Scientist: The target is a 4'-phosphopantetheinyl transferase domain-containing protein from Dictyobacter vulcani, possibly just one domain of it: MALNRELGVDVEHMRYLADADQIADNFFSLYERKMLRSLLPENVRTEAFFCCWTRKEAYVKALGNGLSQPLDQFDVTLLPGEEAELLAVQGKPEEMQRWRLHNVVLPPVYARHYKAALVVESSAANTDSLIELWQWQAEGE

The starting binder is a nanobody, numbered sequentially rather than by an antibody scheme: QVQLQESGGGLVQAGGSLRLSCAASGSVSSKFYLTWYRQAPGKQREWVATMSSKDTKVYASSVEGRFTLSRDNAKNTVYLQMNSLKPEDTAVYYCNLIQRSGEYWGQGTQVTVSS

Folding the sequences together gives this model.
């Protein structure tokens, strides 16, 4: 583990949300909302919603104390099966070089019901080691 | 601006195959999602499949195993290979592209599968 790197993690239970469209309208970017609404049927839309939510929350957590980033002013990938990626941050193009987003592979008993994302500052050569350690701990549950 | 043009539709017997093309021109981003939809007369638009710019592909359960997305980067064209066609696949097929600059639609191509 690199002790001097910033990270954020988020884990969410996937569930039907009657207000998912309202949540997206308030907290997702226009790009993310367009893609989310293009996905039919509901099960794909729900998974994409939680891919987006966990990736955005993990990024905000990685920014840490005193740093505020409006959730609707940056874009992440959200297609199920797609690698996690920070696509754009309004007014801060350097952020895409500073951070790496990762899907967290969960044990099968949890993967059907949960999504998880990890954001790691990309200044350290051991990013792959952090991902492997995280995945090993998740699989050990 | 992006323009999308679908082609490759037509009349085919059940069990046959067609390949649809969606050719993109204009200011196509390196980051996009391309989606095929279909709509039969009097029915709601139905999602068929989506491809990301990095070739992640997701299919509706009704077409998975029968339909395959692919692309030719040199031609800025995405293909939908449709095999084992059934009469219920009859519809106008639309290509859609979402990128940061906007959302774009083609005009559609008719696919008719006879029994």
């Amino acid at each position: 583990m690199a002790l001097n790197r910033e990270l954020g993690v988020d884990v969410e239970h996937m569930r039907y949300l009657a207000d998912a469209d309202q949540i997206a309208d308030n907290f997702f970017s226009l790009y993310e909302r367009k893609m989310l609404r293009s996905l039919l049927p509901e099960n794909v839309r729900t998974e994409a919603f939680f891919c987006c939510w966990t990736r955005k929350e993990a990024y905000v957590k990685a920014l840490g104390n005193g740093l505020s980033q409006p959730l609707d002013q940056f874009d992440v990938t959200l297609l199920p099966g797609e690698e996690a990626e920070l696509l754009a941050v309004q007014g801060k193009p350097e952020e895409m070089q500073r951070w790496r987003l990762h899907n967290v592979v969960l044990p099968p008993v949890y993967a059907r019901h949960y999504k998880a994302a990890l954001v790691v500052e990309s200044s350290a050569a051991n990013t792959d080691s952090l991902i492997e350690l995280w995945q090993w701990q998740a699989e050990g549950e | 601006q992006v323009q999308l043009q679908e082609s490759g539709g037509g009349l085919v017997q059940a069990g046959g195959s067609l390949r649809l093309s969606c050719a993109a021109s204009g200011s196509v981003s390196s980051k996009f999602y391309l989606t095929w939809y279909r709509q039969a007369p009097g029915k709601q638009r139905e999602w068929v499949a989506t491809m990301s710019s990095k070739d992640t592909k997701v299919y509706a359960s009704s077409v998975e195993g029968r339909f395959t997305l692919s692309r030719d980067n040199a031609k800025n064209t995405v293909y939908l290979q449709m095999n084992s066609l059934k009469p219920e696949d009859t519809a106008v097929y639309y290509c859609n592209l979402i990128q940061r600059s906007g959302e774009y639609w083609g005009q559609g191509t008719q696919v008719t599968v006879s029994s």

Where does it sit?

Colleague: It covers the target's helical residues Tyr31, Lys34, Met35 and Ser38, the loop from Leu78 to Glu85, and strand residues Asp75, Leu87 and Ala88. All three CDRs take part, and framework Trp47 lies against the target's Leu40, Pro41 and Val44. These structures and binding effects are all computed, so they may be mistaken.

Scientist: What do K31M in CDR1 and T56K in CDR2 do together?

Colleague: They are predicted to destabilize the complex greatly. Met31 still lies against the target's Leu87 but cannot form the salt bridge that Lys31 makes with Glu85. Lys56 keeps the threonine's contacts with the target's Gly81 and Glu82 but loses Leu79. Neither swap can be singled out, and the starting design stays.

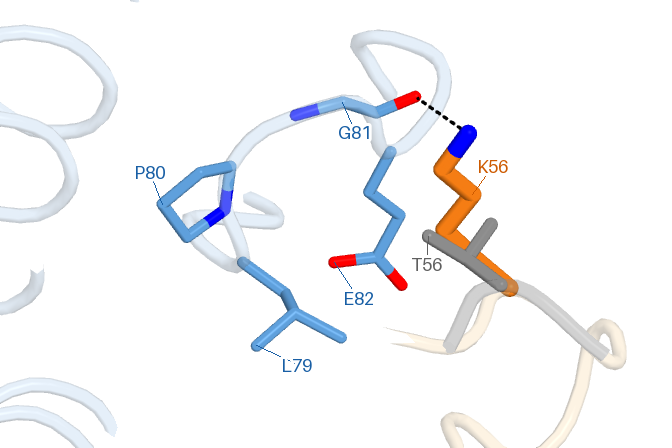
T56K beside the target's Leu79 to Glu82, with the old side chain gray, the new one orange and target residues blue. In every panel, a dashed line is a polar contact in that particular model; only those that persist from model to model count as bonds in the text.

Scientist: And Y33R with T35R, both in CDR1?

Colleague: That pair is predicted to be very harmful, and no reliable pose emerges. The binder's Tyr33 nestles among the target's Tyr31, Met35, Leu78, Leu79 and Glu82, hydrogen bonding to Glu82 and the Leu78 backbone, while its Thr35 only grazes Ser38. Two long, charged side chains probably suit this largely hydrophobic patch poorly.

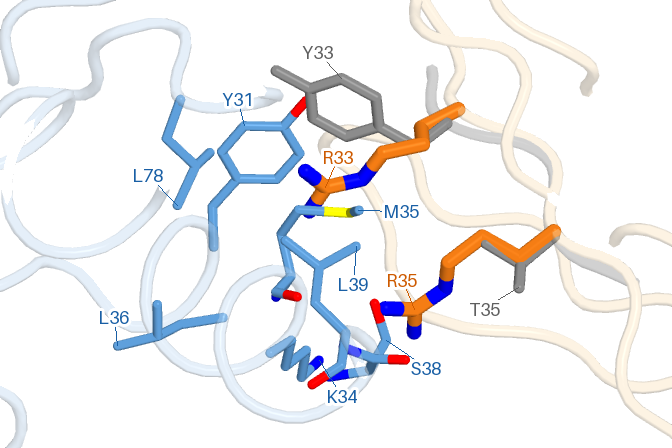
Y33R and T35R laid onto the earlier design's pose, near the target's Tyr31, Met35, Ser38 and Leu78.

Scientist: What about T56L and V58F in CDR2?

Colleague: The prediction is strong destabilization, again without a trustworthy pose. The binder's Thr56 and Val58 both rest on the target's Leu79. Larger side chains may crowd that loop, though either swap could be responsible.

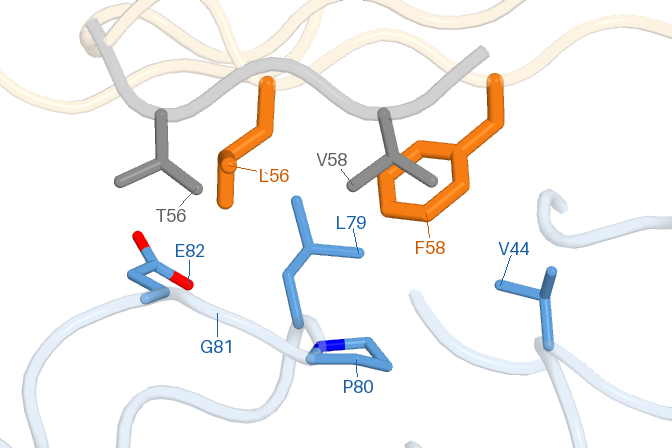
T56L and V58F by the target's Leu79, Pro80, Gly81 and Glu82.

Scientist: How does V58I fare with Q99E in CDR3?

Colleague: Together they are predicted to stabilize the complex. Ile58 keeps the valine's contact with the target's Leu79 and, one carbon larger, also reaches Pro80 in this model. Binder residue 99 only brushes the target's Tyr31 either way. Added hydrophobic contact is a plausible reason, but the swaps aren't separated. Both carry forward in the best design so far.

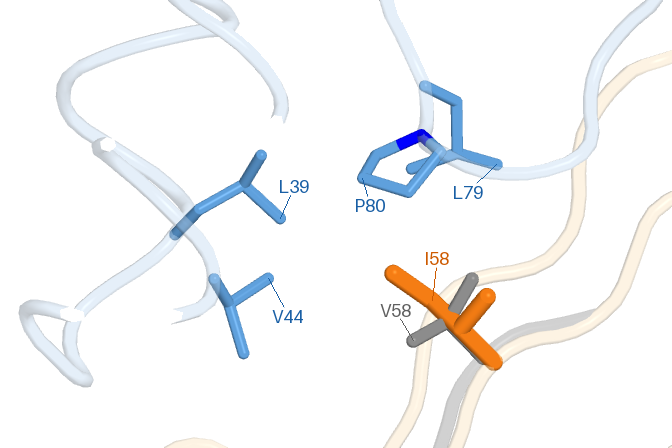
V58I with the target's Leu39, Val44, Leu79 and Pro80.

Scientist: Suppose that design takes Y33H and, in CDR2, T50V.

Colleague: A large destabilization is predicted. His33 retains only the target's Met35 and Leu79, losing both of the tyrosine's hydrogen bonds. Val50 has no lasting contact where Thr50 meets the target's Leu79, and the binder's Thr56 slips off that leucine too. Binder Ser52 gains a hydrogen bond to Glu82, apparently too little to compensate.

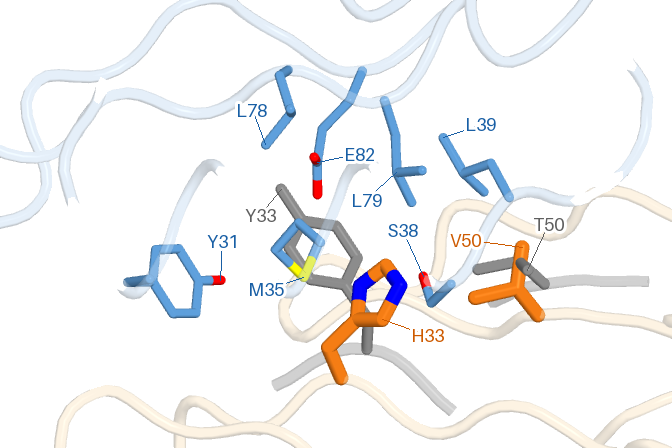
Y33H and T50V among the target's Tyr31, Met35, Leu78, Leu79 and Glu82.

Scientist: What does K31H do alone?

Colleague: It is predicted to be helpful. His31 gives up the lysine's salt bridge to the target's Glu85, keeps the contact with Leu87, and forms a hydrogen bond from its own backbone to the target's Tyr31. So the salt bridge looks dispensable, and histidine may position CDR1 better. The best design so far now has K31H, V58I and Q99E.

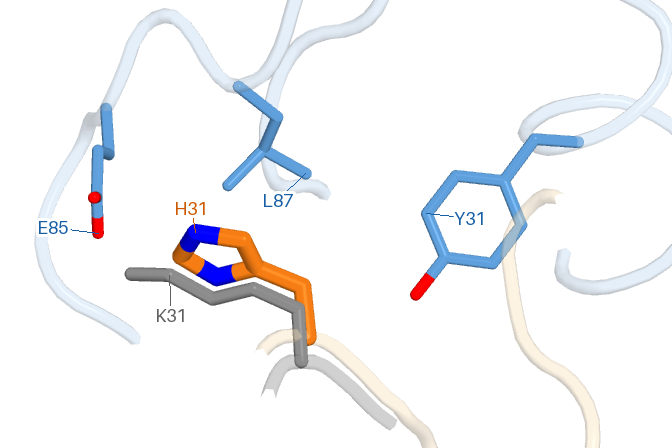
K31H near the target's Tyr31, Glu85 and Leu87.

Scientist: And I98F in CDR3?

Colleague: This swap is predicted to destabilize the complex. Like isoleucine, Phe98 touches the target's Tyr31, Lys34 and Met35. It adds Leu39, and the binder's Glu103 gains a salt bridge to Lys34. But binder His31 loses its backbone hydrogen bond, and Tyr33 loses its contact with the target's Tyr31 and its bond to Leu78. The bulkier ring seems to win contacts at CDR1's expense, and Ile98 stays.

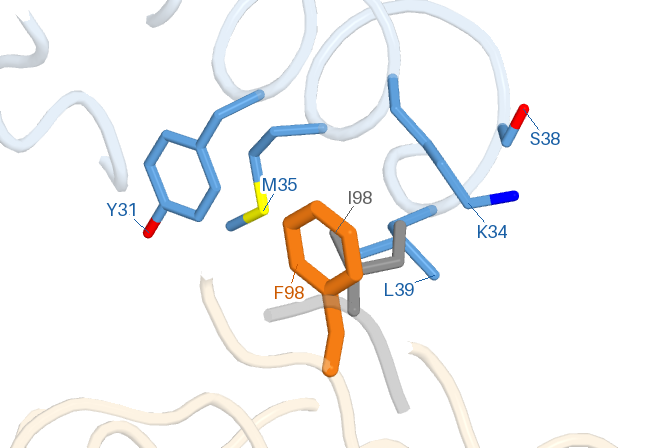
I98F against the target's Tyr31, Lys34, Met35 and Leu39.

Scientist: What happens with F32Y and Y33I in CDR1?

Colleague: They are predicted to do great harm. Ile33 reaches only the target's Met35 and has no hydroxyl for the tyrosine's hydrogen bonds. Tyr32 loses the phenylalanine's faint contact with the target's Tyr31, and the binder's His31 loses its backbone bond. Much of CDR1's hold appears to go.

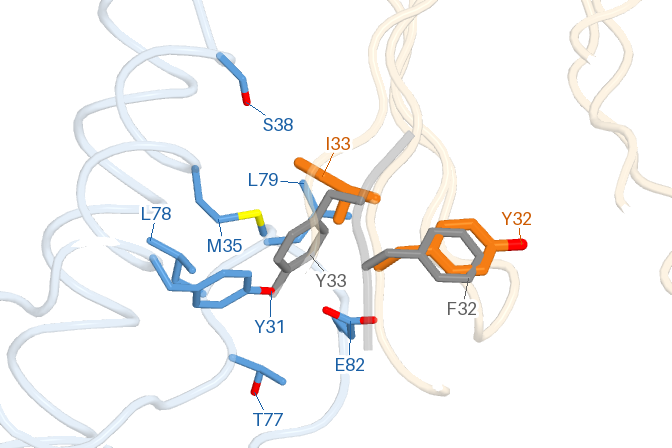
F32Y and Y33I near the target's Tyr31, Met35, Leu78, Leu79 and Glu82.

Scientist: How about R100K with G102L in CDR3?

Colleague: The pair is predicted to be harmful. The binder's Arg100 lies against the target's Tyr31 and Ala88 and forms a salt bridge with Asp75, whereas Lys100 just skims Tyr31. Binder residue 102 hardly meets the target's Lys34 in either form, and His31's backbone bond disappears. Arginine's reach and flat charged group may matter beyond its charge, though G102L could share the blame.

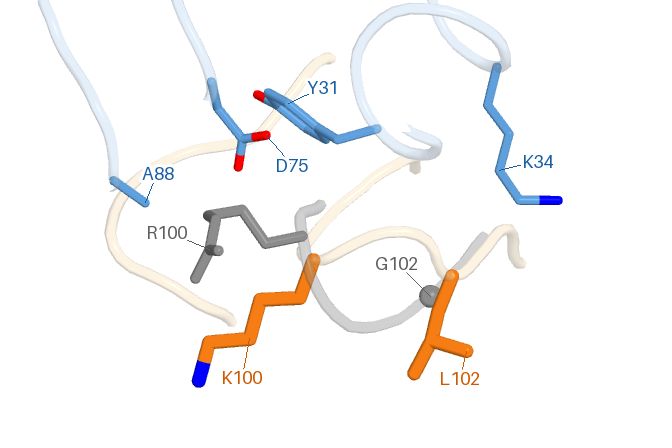
R100K and G102L with the target's Tyr31, Lys34, Asp75 and Ala88.

Scientist: And T50F with S52N in CDR2?

Colleague: These are predicted to destabilize the complex severely, leaving no dependable pose. The binder's Thr50 sits against the target's Leu79, and Ser52 lies at the fringe of Leu79 and Glu82. There may be no room for a phenyl ring, but that is an inference from a double swap.

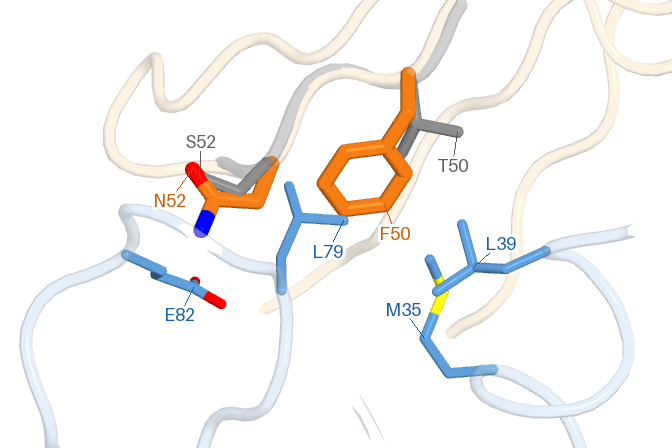
T50F and S52N laid onto the earlier design's pose, by the target's Met35, Leu39, Leu79 and Glu82.

Scientist: What does Y33F do?

Colleague: It is predicted to be harmful. Phe33 still lies among the target's Tyr31, Met35 and Leu79 and touches Leu78, but the hydrogen bonds to Glu82 and the Leu78 backbone vanish, as does binder His31's backbone bond. Only a hydroxyl is removed, which suggests that this group helps anchor the loop.

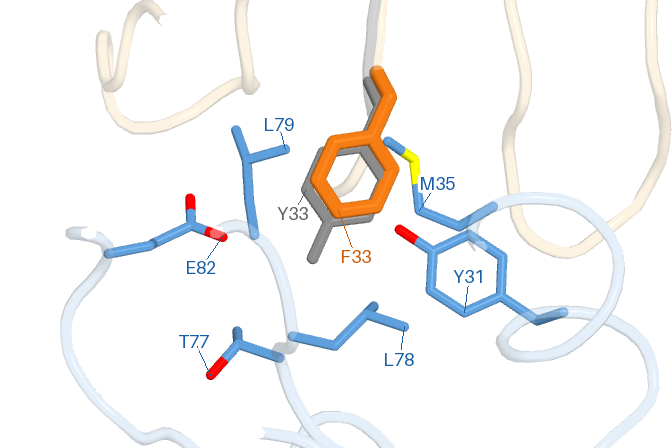
Y33F among the target's Tyr31, Met35, Leu78, Leu79 and Glu82.

Scientist: And Y33R by itself?

Colleague: Strong destabilization is predicted, with no credible pose, even without T35R. Arginine might seem a partner for the target's Glu82, but it probably cannot replace the tyrosine ring against Met35 and Leu79.

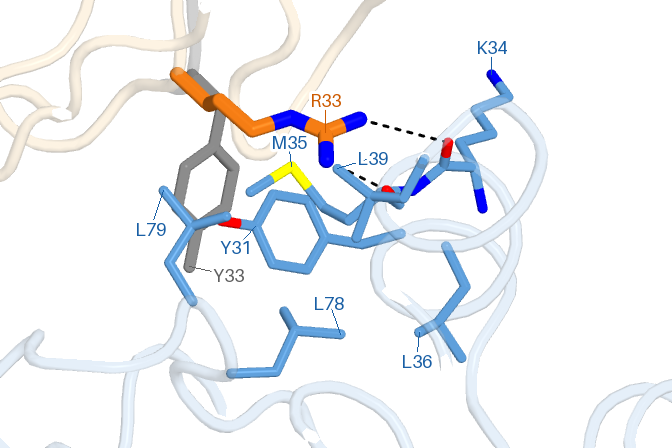
Y33R near the target's Tyr31, Met35, Leu78 and Leu79.

Scientist: What about K54S in CDR2?

Colleague: That is predicted to be harmless, with no real gain either. The lysine's salt bridge to the target's Glu85 goes, and Ser54 merely grazes Glu82. Exposed charge pairs often add little because water competes for them, which may apply here. The best design so far keeps Lys54.

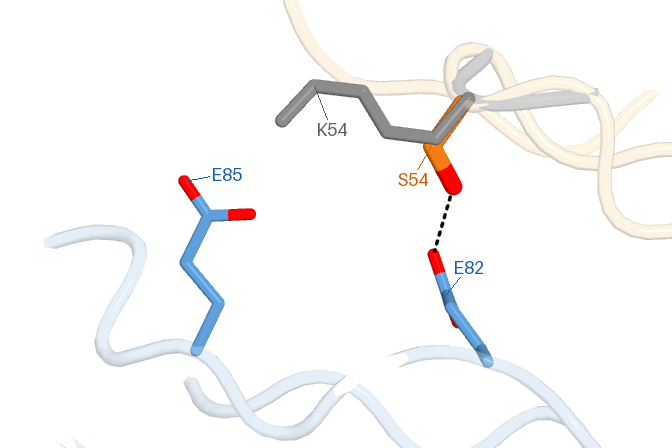
K54S with the target's Glu82 and Glu85.

Scientist: And S52D?

Colleague: It is predicted to leave stability about the same. Where serine makes only glancing contact, Asp52 rests against the target's Glu82, bringing two negative charges close. The binder's Ile58 also picks up a contact with the target's Pro80. These might offset each other, but the contacts don't settle it. Ser52 stays.

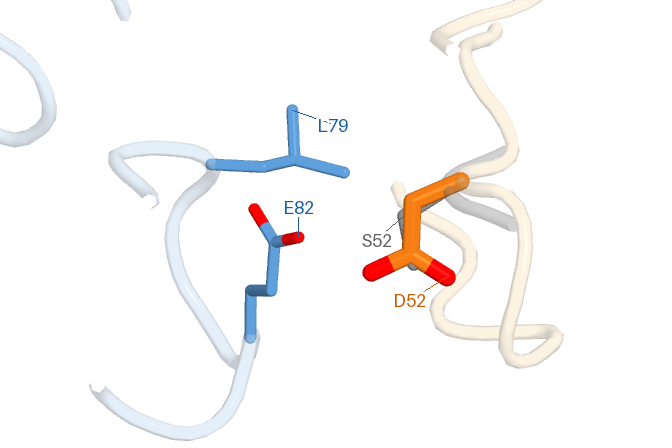
S52D beside the target's Leu79 and Glu82.

Scientist: How does H31V fare?

Colleague: The swap is predicted to destabilize the complex. Val31 keeps the contact with the target's Leu87 but lacks the backbone hydrogen bond to the target's Tyr31. Lysine and methionine lack it too, so histidine may favor the backbone shape that allows it.

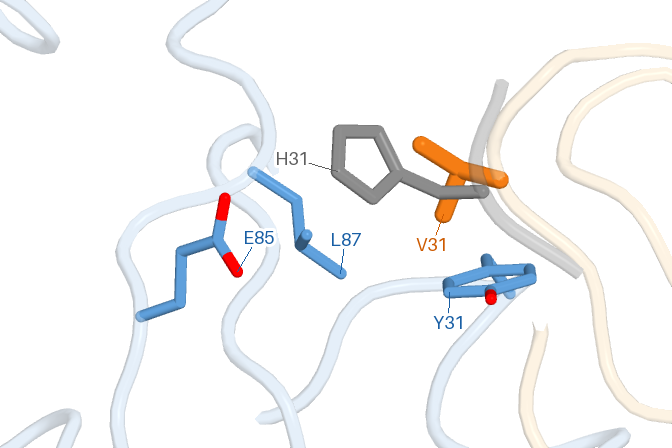
H31V near the target's Tyr31, Glu85 and Leu87.

Scientist: What about Y33I alone?

Colleague: It is predicted to be harmful, though less so than with F32Y. Ile33 again touches only the target's Met35 and loses both hydrogen bonds. The binder's Ser52 bonds to Glu82 instead, as it does with histidine or phenylalanine at 33, without an apparent rescue. F32Y seems to add harm in the pair, for reasons the contacts leave unclear.

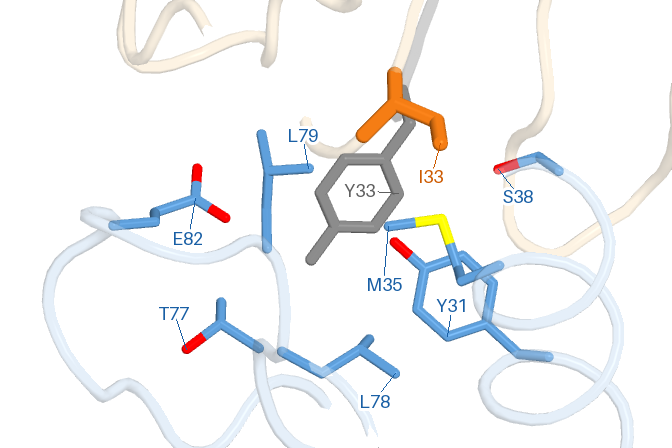
Y33I with the target's Tyr31, Met35, Leu78, Leu79 and Glu82.

Scientist: Which design is best overall?

Colleague: The one with K31H, V58I and Q99E, which has a confidently modelled interface and is predicted to be far more stable in complex than the start: QVQLQESGGGLVQAGGSLRLSCAASGSVSSHFYLTWYRQAPGKQREWVATMSSKDTKIYASSVEGRFTLSRDNAKNTVYLQMNSLKPEDTAVYYCNLIERSGEYWGQGTQVTVSS

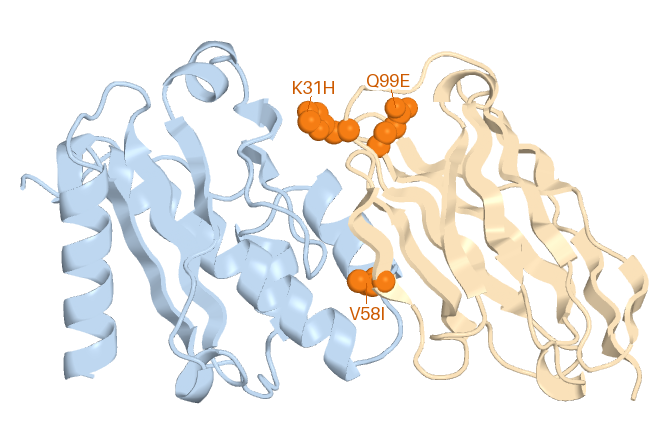
The final complex, with the target pale blue, the binder pale orange and the side chains that differ from the start as orange spheres.

Scientist: So what does this target want from a binder?

Colleague: The predictions favor tyrosine at binder position 33, with its ring against the target's Tyr31, Met35 and Leu79 and its hydroxyl available to Glu82 and the Leu78 backbone. They favor histidine at 31, beside the target's Leu87, and isoleucine over phenylalanine at 98, against the helix. Framework Tyr37 and Trp47, never swapped, cover the target's Ser38 to Pro41.

With less certainty, since the evidence comes from paired swaps, they favor arginine at 100 for the target's Asp75 and modest side chains around Leu79: threonine at 50 and 56, and isoleucine at 58, which comes with Glu99. Binder positions 52 and 54 tolerate aspartate and serine respectively, and salt bridges to the target's Glu85 look optional. The changes to avoid are replacing Tyr33, crowding the Leu79 loop, and adding bulk that gains contacts while disturbing CDR1's hydrogen bonds.